# Mutating a nanobody against a Larkinella TfoX/Sxy family protein

Target sequence (TfoX/Sxy family protein from Larkinella, possibly a single domain): MAYNEKLANRVREELASFPTLEEQTKRGGLSFRIDHKLVVHVKDDELMIRCEKEMTDELSGRPGARPYVMKGRQVMKGWLLIDPVGTSRQADLTDWLIITLAATARAKTTRKRAK

Starting nanobody: QVKLQESGGGLVQPGESLTLSCAVSVRRLIIEIMGWYRQAPGKQREMVASINDDRDADYLDSVKGRFTVSRDNTKNTVKLQMNSLKPEDTAIYYCNAFVDELGDLEDYWGQGTQVTVSS

In silico complex, binder last:
Amino acid sequence: MAYNEKLANRVREELASFPTLEEQTKRGGLSFRIDHKLVVHVKDDELMIRCEKEMTDELSGRPGARPYVMKGRQVMKGWLLIDPVGTSRQADLTDWLIITLAATARAKTTRKRAK
Amino acid sequence: QVKLQESGGGLVQPGESLTLSCAVSVRRLIIEIMGWYRQAPGKQREMVASINDDRDADYLDSVKGRFTVSRDNTKNTVKLQMNSLKPEDTAIYYCNAFVDELGDLEDYWGQGTQVTVSS
């Protein structure tokens, strides 16, 4: 089992109103996409979300939050990992989802113009 | 499909400089991080320098002050200026690009270029 299904169900319920919501198993976790863009990835007991790059340091100070760190220990500004301390309250999960939805809407993921 | 091509390696004397360059062939994808890794014989590959699309750079401690990474987001090229080269900098240097494919964060690697600093 590569992701916490209870956490994934909580995310699914919060995002259910988006008609373009898609789910995909990837990298041992479950990815949630809206308009084909990743908004949340659930793996093990953690949530990976997007945030505004300039907010990475501030948001990393919240309980359970840390920057996403990739190969060679580089911090990925604009991405956060949230452990169970940061998602145990539904209100905190909702706040993270609001953050990632807003950041994903602004993110440059292709060179195409926005609609 | 993403392709990376390195250039600029070679044999130099201690204290000399080299510039590595890497061109990344990608259409309409955002390259989040570009950078350079190196692998010396018998050692693990290590990050040398990386640079995001806002041009914030990060460096291996042992190369800080000697190496400078830069990127051209129009041409999708990344360069590594290596000054004050030492024999311990001898390695194969690999270009790396970390690409956001609609939220799928994927990395791609070049074939490597040899840098040799004589002792």

The site was rich in positive charge. Target K26, R33, R50, K53 and K71 formed salt bridges with acidic binder residues, while target M70, M76 and W79 offered a nonpolar surface, mainly to the nanobody's CDR3 loop. Residues are numbered sequentially along each chain, not by an antibody scheme. All structures and changes in binding came from computation, and none was measured.

## Design 1: N52D and G103T

Binder N52, in CDR2, had no steady target contact, and G103, in CDR3, grazed target L38, R50 and W79. In this binder, the mutations were predicted to reduce binding. No reliable pose emerged. Threonine may have crowded a turn suited to glycine, but the pair could not be separated, and the starting design was kept.

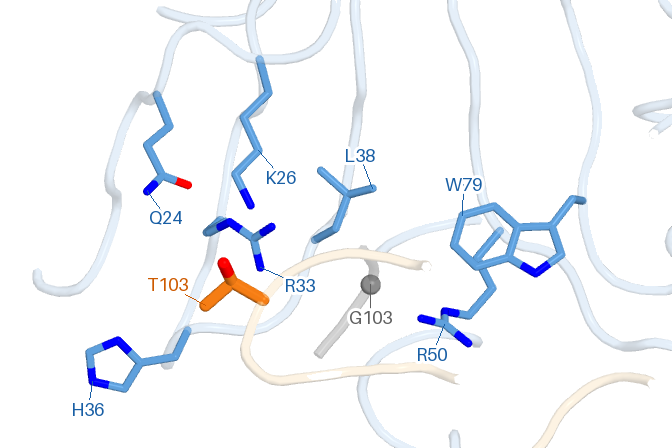
G103T overlaid on the earlier pose near target L38, R50 and W79, with the old side chain gray, the new one orange and target residues blue. Here and below, any dashes link polar atoms that lie close in one sampled model; the description keeps to bonds found in a majority of the models.

## Design 2: I33T

Binder I33, in CDR1, packed against target Q74 and M76. The I33T variant showed poorer predicted binding and could not be placed confidently. Threonine keeps the branched shape but is smaller and polar, so it probably covered the methionine less well.

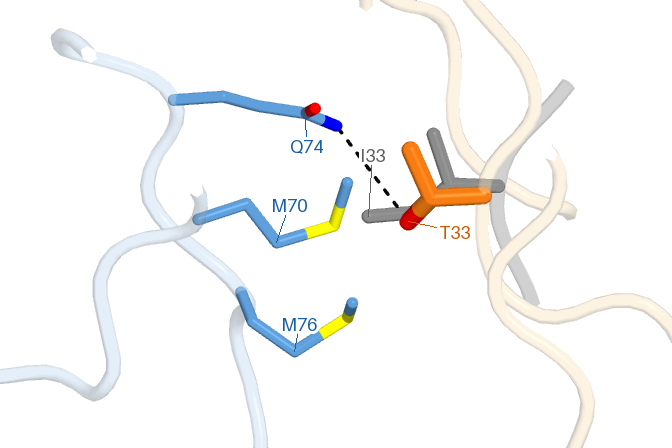
I33T beside target M70, Q74 and M76.

## Design 3: F98I and D100E

In CDR3, binder F98 lay against target M70 and M76, and D100 paired with target R50. Against the starting design, this variant won on predicted affinity and became the best design so far.

The pose shifted. I98 added target Q74 to the methionine contacts, E100 kept the R50 salt bridge while reaching target W79, and binder L105 gained target Y68 and M76. Binder S50 lost its hydrogen bond to Q74, and D53 its salt bridge to target K53. A smaller hydrophobe and a longer acid may have seated the loop more closely, though neither could be credited alone.

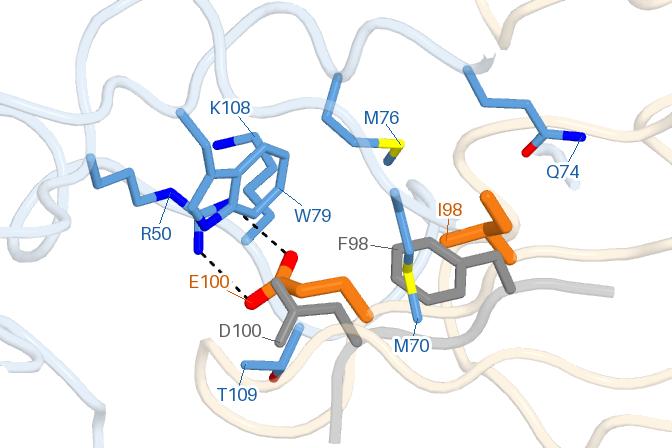
F98I and D100E with target R50, M70, Q74, M76 and W79.

## Design 4: E32I and I98Q

Binder E32, in CDR1, formed a salt bridge with target K53 and rested on M76 and W79, while I98 touched target M70, Q74 and M76. The binder bearing both mutations was predicted to stick far worse than the best design so far. Its pose was uncertain. Removing a charge partner and placing an amide against methionines could each have contributed.

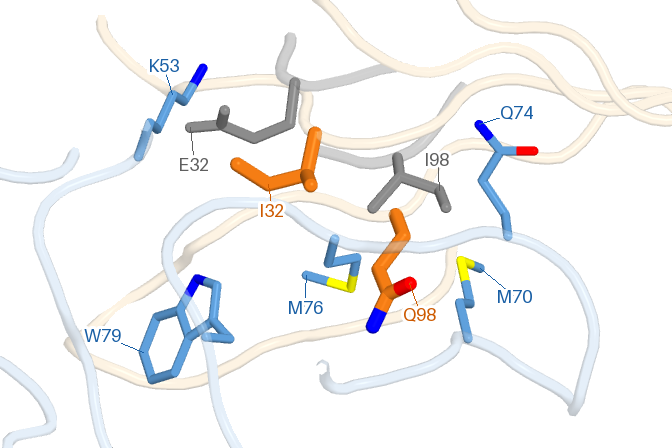
E32I and I98Q with target K53, M70, Q74, M76 and W79.

## Design 5: L29R and A57T

Neither binder L29 in CDR1 nor A57 in CDR2 touched the target steadily. The mutations left predicted binding about the same and were not kept. R29 and T57 also made no lasting contact, which probably explained the tolerance.

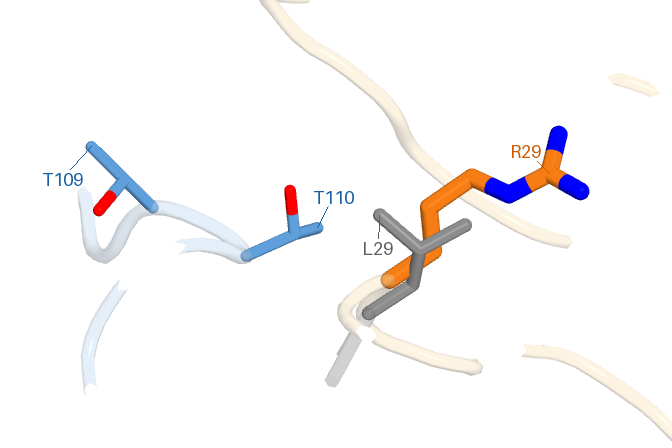
L29R near target T109 and T110.

## Design 6: E32V and D104V

Binder E32 paired with target K53, and D104, in CDR3, with target K26 and R33. The double valine variant showed poorer predicted binding. It had no dependable pose, plausibly because valine could not balance either group of positive charges.

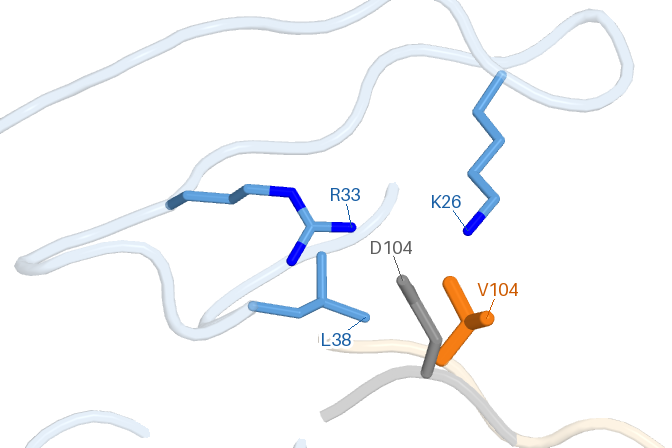
D104V overlaid on the earlier pose, with target K26, R33 and L38.

## Design 7: I98M and D104Y

Binder I98 sat on target M70, Q74 and M76, and D104 bridged target K26 and R33. Against the best design so far, this variant lost on predicted affinity. Its placement was unresolved. Methionine preserved nonpolar character, so losing the acid seemed the likelier cause, although neither mutation was isolated.

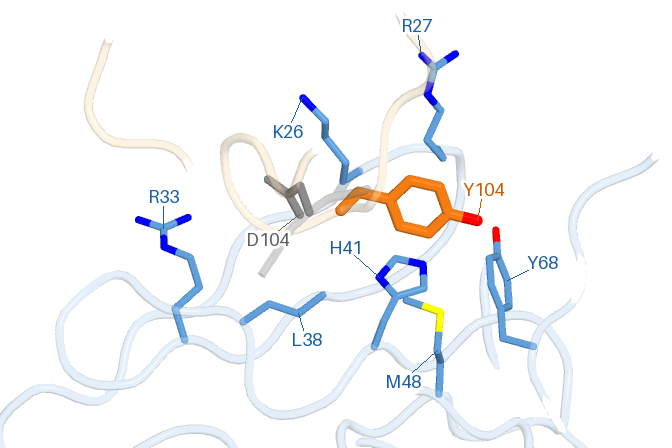
D104Y with nearby target residues, including K26, R27 and R33.

## Design 8: I98K

This mutation changed only binder I98, the contact to target M70, Q74 and M76. The binder bearing I98K was predicted to stick far worse than the best design so far. No convincing pose was found. Lysine would have brought a charge into a nonpolar patch on an already positive target, probably a double penalty.

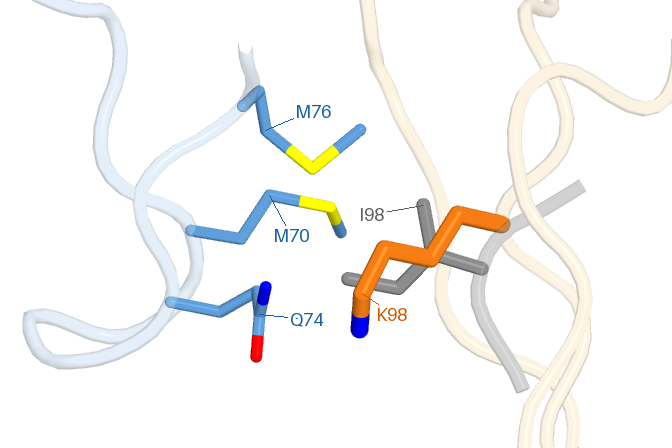
I98K beside target M70, Q74 and M76.

## Design 9: R28D

Binder R28, in CDR1, brushed target T109, T110 and R111. In this binder, R28D did not appreciably alter predicted binding and was set aside. D28 only skimmed T110 and R111, perhaps too loosely for the charge reversal to matter.

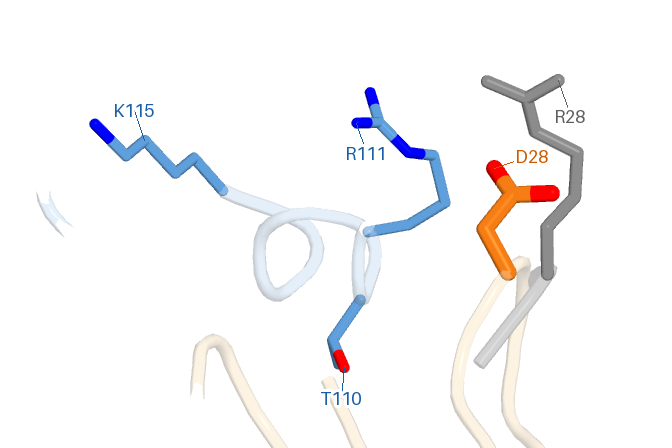
R28D near target T110, R111 and K115.

## Design 10: L105T and D107N

In CDR3, binder L105 packed against target Y68, M70, M76 and W79, while D107 touched target M70 and formed a salt bridge with K71. The variant showed much poorer predicted binding, with no trustworthy pose. It gave up both hydrophobic bulk and a negative charge, and either loss could have mattered.

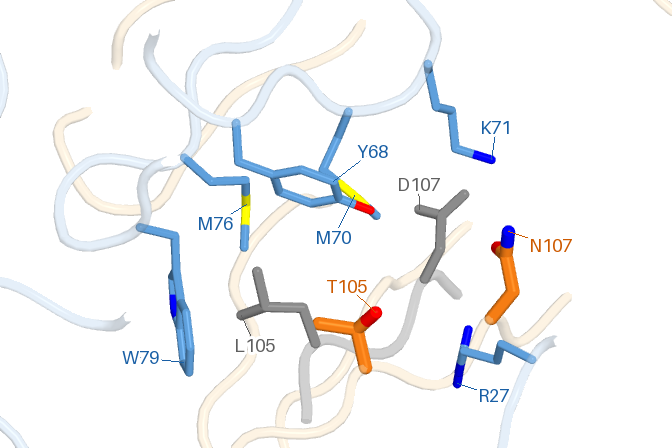
L105T and D107N with target Y68, M70, K71, M76 and W79.

## Design 11: N52D

Binder N52 still had no stable target partner. Against the best design so far, N52D won on predicted affinity and was carried forward with F98I and D100E.

The contacts did not explain this. D52 found no steady partner, binder Y37 lost a hydrogen bond to target Q74, and M47 left target R73. General attraction to the positive surface may have helped. The result cast suspicion on G103T in design 1, although the background differed.

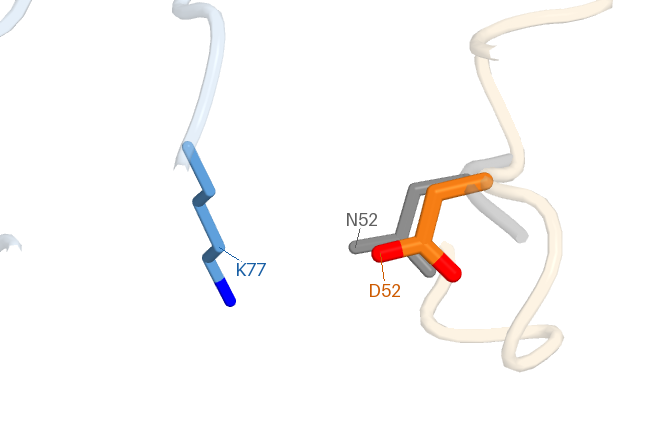
N52D near target K77.

## Design 12: D56L and L105I

Binder D56, in CDR2, lay at the fringe of target K77, and L105 covered target Y68, M70, M76 and W79. The binder bearing these mutations was expected to stick worse than the best design so far.

L56 remained marginal. I105 kept the same packing partners and added a backbone hydrogen bond to target R27, and binder I30 gained target T110, but binder E32 and E100 both left W79. Altered branching may have disturbed that packing, or the lost acid may have weakened attraction.

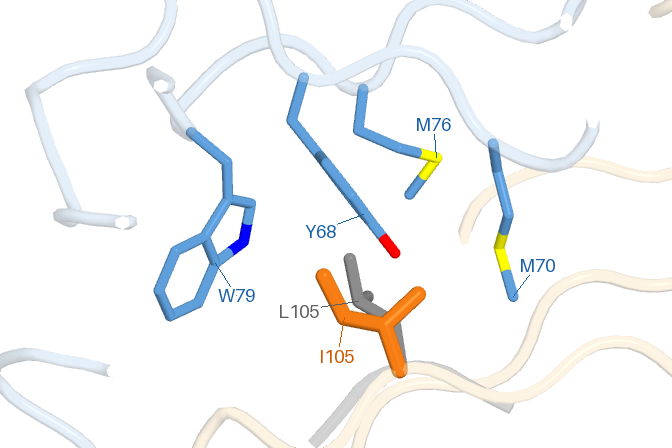
L105I among target Y68, M70, M76 and W79.

## Design 13: S50V and L105G

Binder S50, in CDR2, made only slight contact with target Q74, whereas L105 occupied the nonpolar patch. Together, the mutations were predicted to reduce binding sharply. The pose could not be established. Glycine probably emptied the patch and loosened the loop, though S50V may have shared the cost.

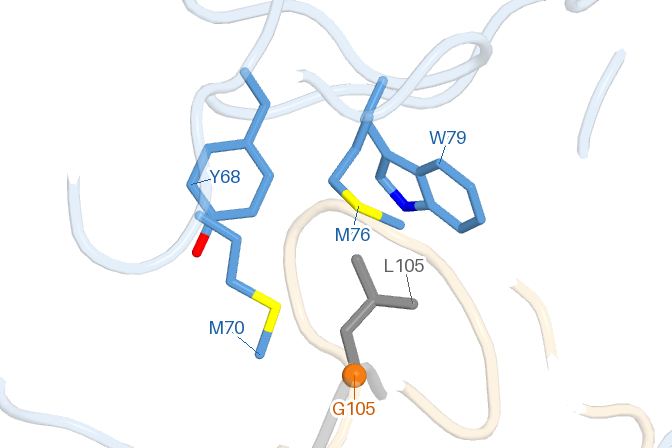
L105G overlaid on the earlier pose, with target Y68, M70, M76 and W79.

## Design 14: I33P

Binder I33 rested against target Q74 and M76. The I33P variant showed much poorer predicted binding. In a shifted pose, P33 retained only M76, and binder E32 and E100 lost target W79, despite new packing of binder R28 on target T110 and D104 on K26. Proline may have distorted the backbone and, like threonine, supplied too little nonpolar reach.

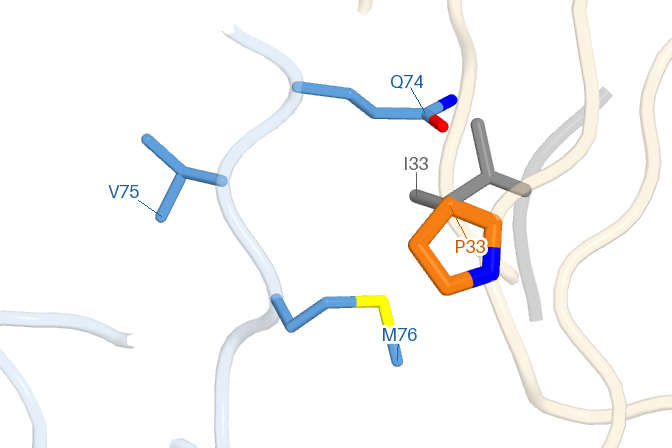
I33P beside target Q74, V75 and M76.

## Design 15: E100Q and L105V

Binder E100 paired with target R50 and shared target W79 with L105. Against the best design so far, this variant lost heavily on predicted affinity. It yielded no credible pose. Both mutations looked conservative, but glutamine could not form the salt bridge, and valine was probably too short to span the patch.

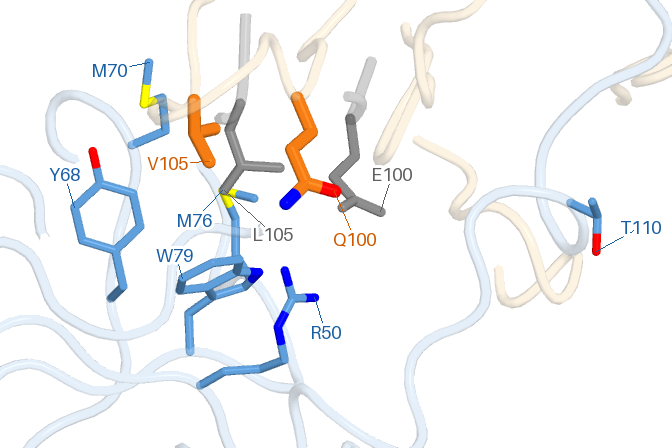
E100Q and L105V with target R50, Y68, M70, M76 and W79.

## Design 16: R28I and E101Y

Binder R28 lightly touched target T110 and R111, and E101, in CDR3, had no steady contact. The binder bearing both mutations was predicted to stick worse than the best design so far. Neither new residue engaged the target, while binder E32 gained a salt bridge to R111 and D104 packed on target K26. These contacts left the decline unexplained.

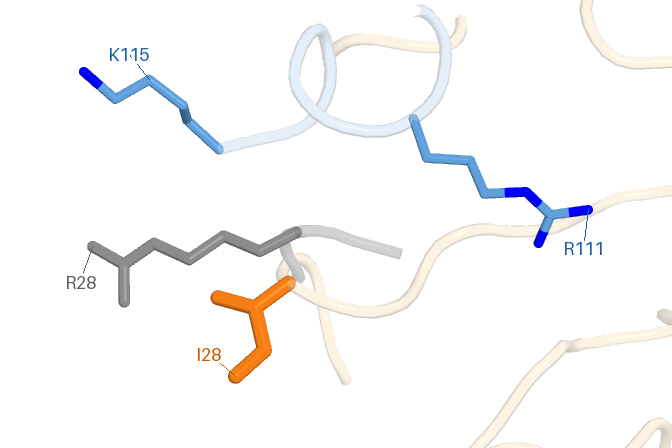
R28I near target R111 and K115.

## Design 17: E32Y

Binder E32 paired with target K53 and packed on W79. In this binder, E32Y was predicted to reduce binding greatly.

Y32 kept W79 but lost the salt bridge, while binder E100 left W79 and L105 left target M76. New salt bridges, from binder D52 to K53 and D54 to target K108, did not compensate. Together with the paired isoleucine and valine mutations, this suggested that position 32 needed its acid.

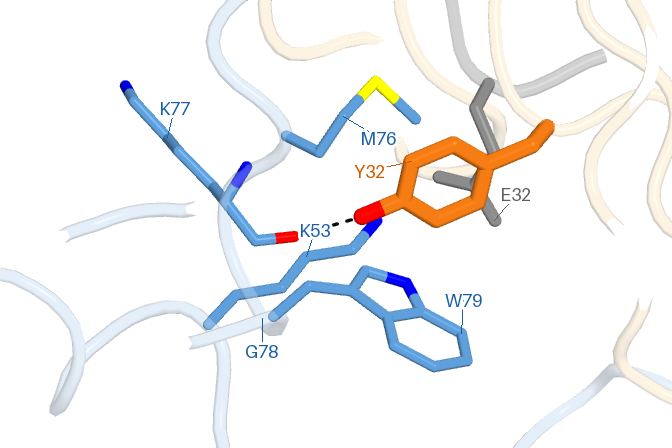
E32Y with target K53, M76, K77 and W79.

## Design 18: E101Y and D104Q

Binder E101 had no regular partner, while D104 bridged target K26 and R33. The variant showed poorer predicted binding. The pose moved, and neither Y101 nor Q104 held a contact. The lost salt bridges offered one explanation, but E101Y had also accompanied the decline in design 16.

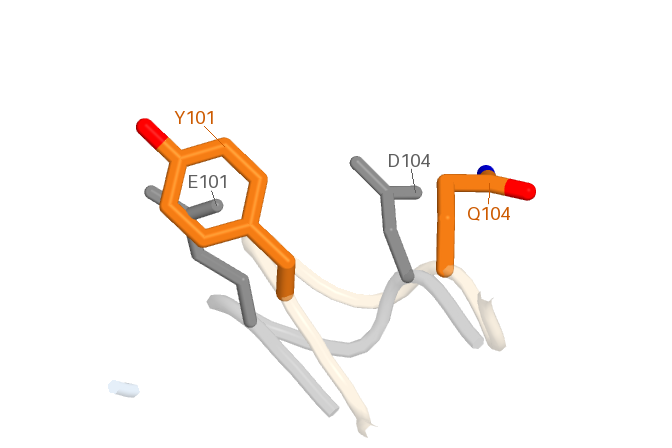
D104Q and E101Y with the old binder overlaid on the new pose, and no target residue close enough to draw.

## Design 19: R28D and A57T

Binder R28 skimmed target T110 and R111, and A57 had no steady contact. Against the best design so far, this variant won on predicted affinity, and both mutations were kept.

D28 stayed peripheral and T57 still lacked a partner, but the pose shifted. Binder Y37 packed on target K71, M47 on R73, and S50 hydrogen-bonded to Q74. Both mutations had appeared in neutral designs before N52D was adopted, so the benefit may have depended on their combination or that background.

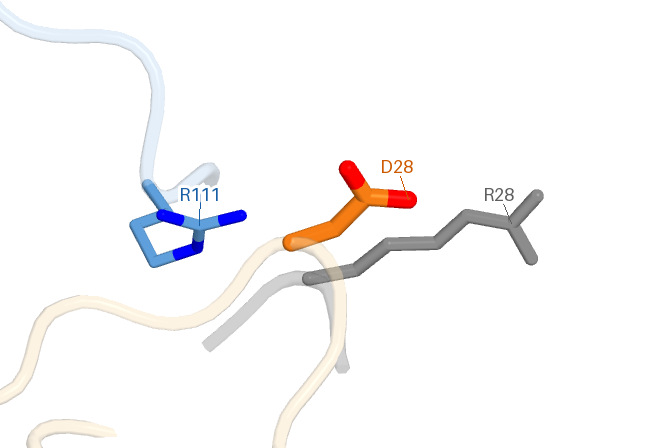
R28D near target R111.

## The best design

Design 19 was the best overall, carrying R28D, N52D, A57T, F98I and D100E, and its predicted binding was far better than at the start.

Final nanobody: QVKLQESGGGLVQPGESLTLSCAVSVRDLIIEIMGWYRQAPGKQREMVASIDDDRDTDYLDSVKGRFTVSRDNTKNTVKLQMNSLKPEDTAIYYCNAIVEELGDLEDYWGQGTQVTVSS

In its confidently modelled interface, CDR2 supplied salt bridges from binder D52 and D56 to target K77, D53 to K53 and R113, and D58 to R73. The backbone of binder L102 hydrogen-bonded to target R33 and L38, as it had initially.

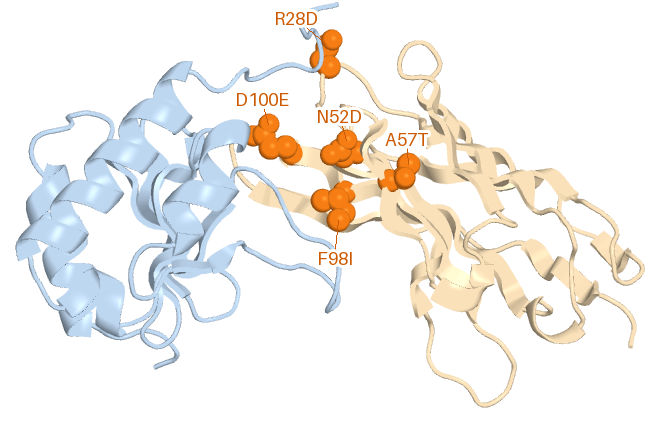
The final complex, with the target pale blue, the binder pale orange and side chains that differ from the start as orange spheres.

## What this target wants

The predictions favored a nonpolar center surrounded by acids. Binder I33, I98 and L105 covered the patch formed by target Y68, M70, M76 and W79. Around it, binder E32 met target K53, E100 met R50, D104 met K26 and R33, and D107 met K71. Additional acids at binder positions 28 and 52 were favored in context, for less certain reasons.

The predictions argued against threonine or proline at 33, lysine at 98 and tyrosine at 32, each tested alone. Less directly, through paired mutations, they favored keeping G103, leucine at 105 and the acids that face the target's lysines and arginines.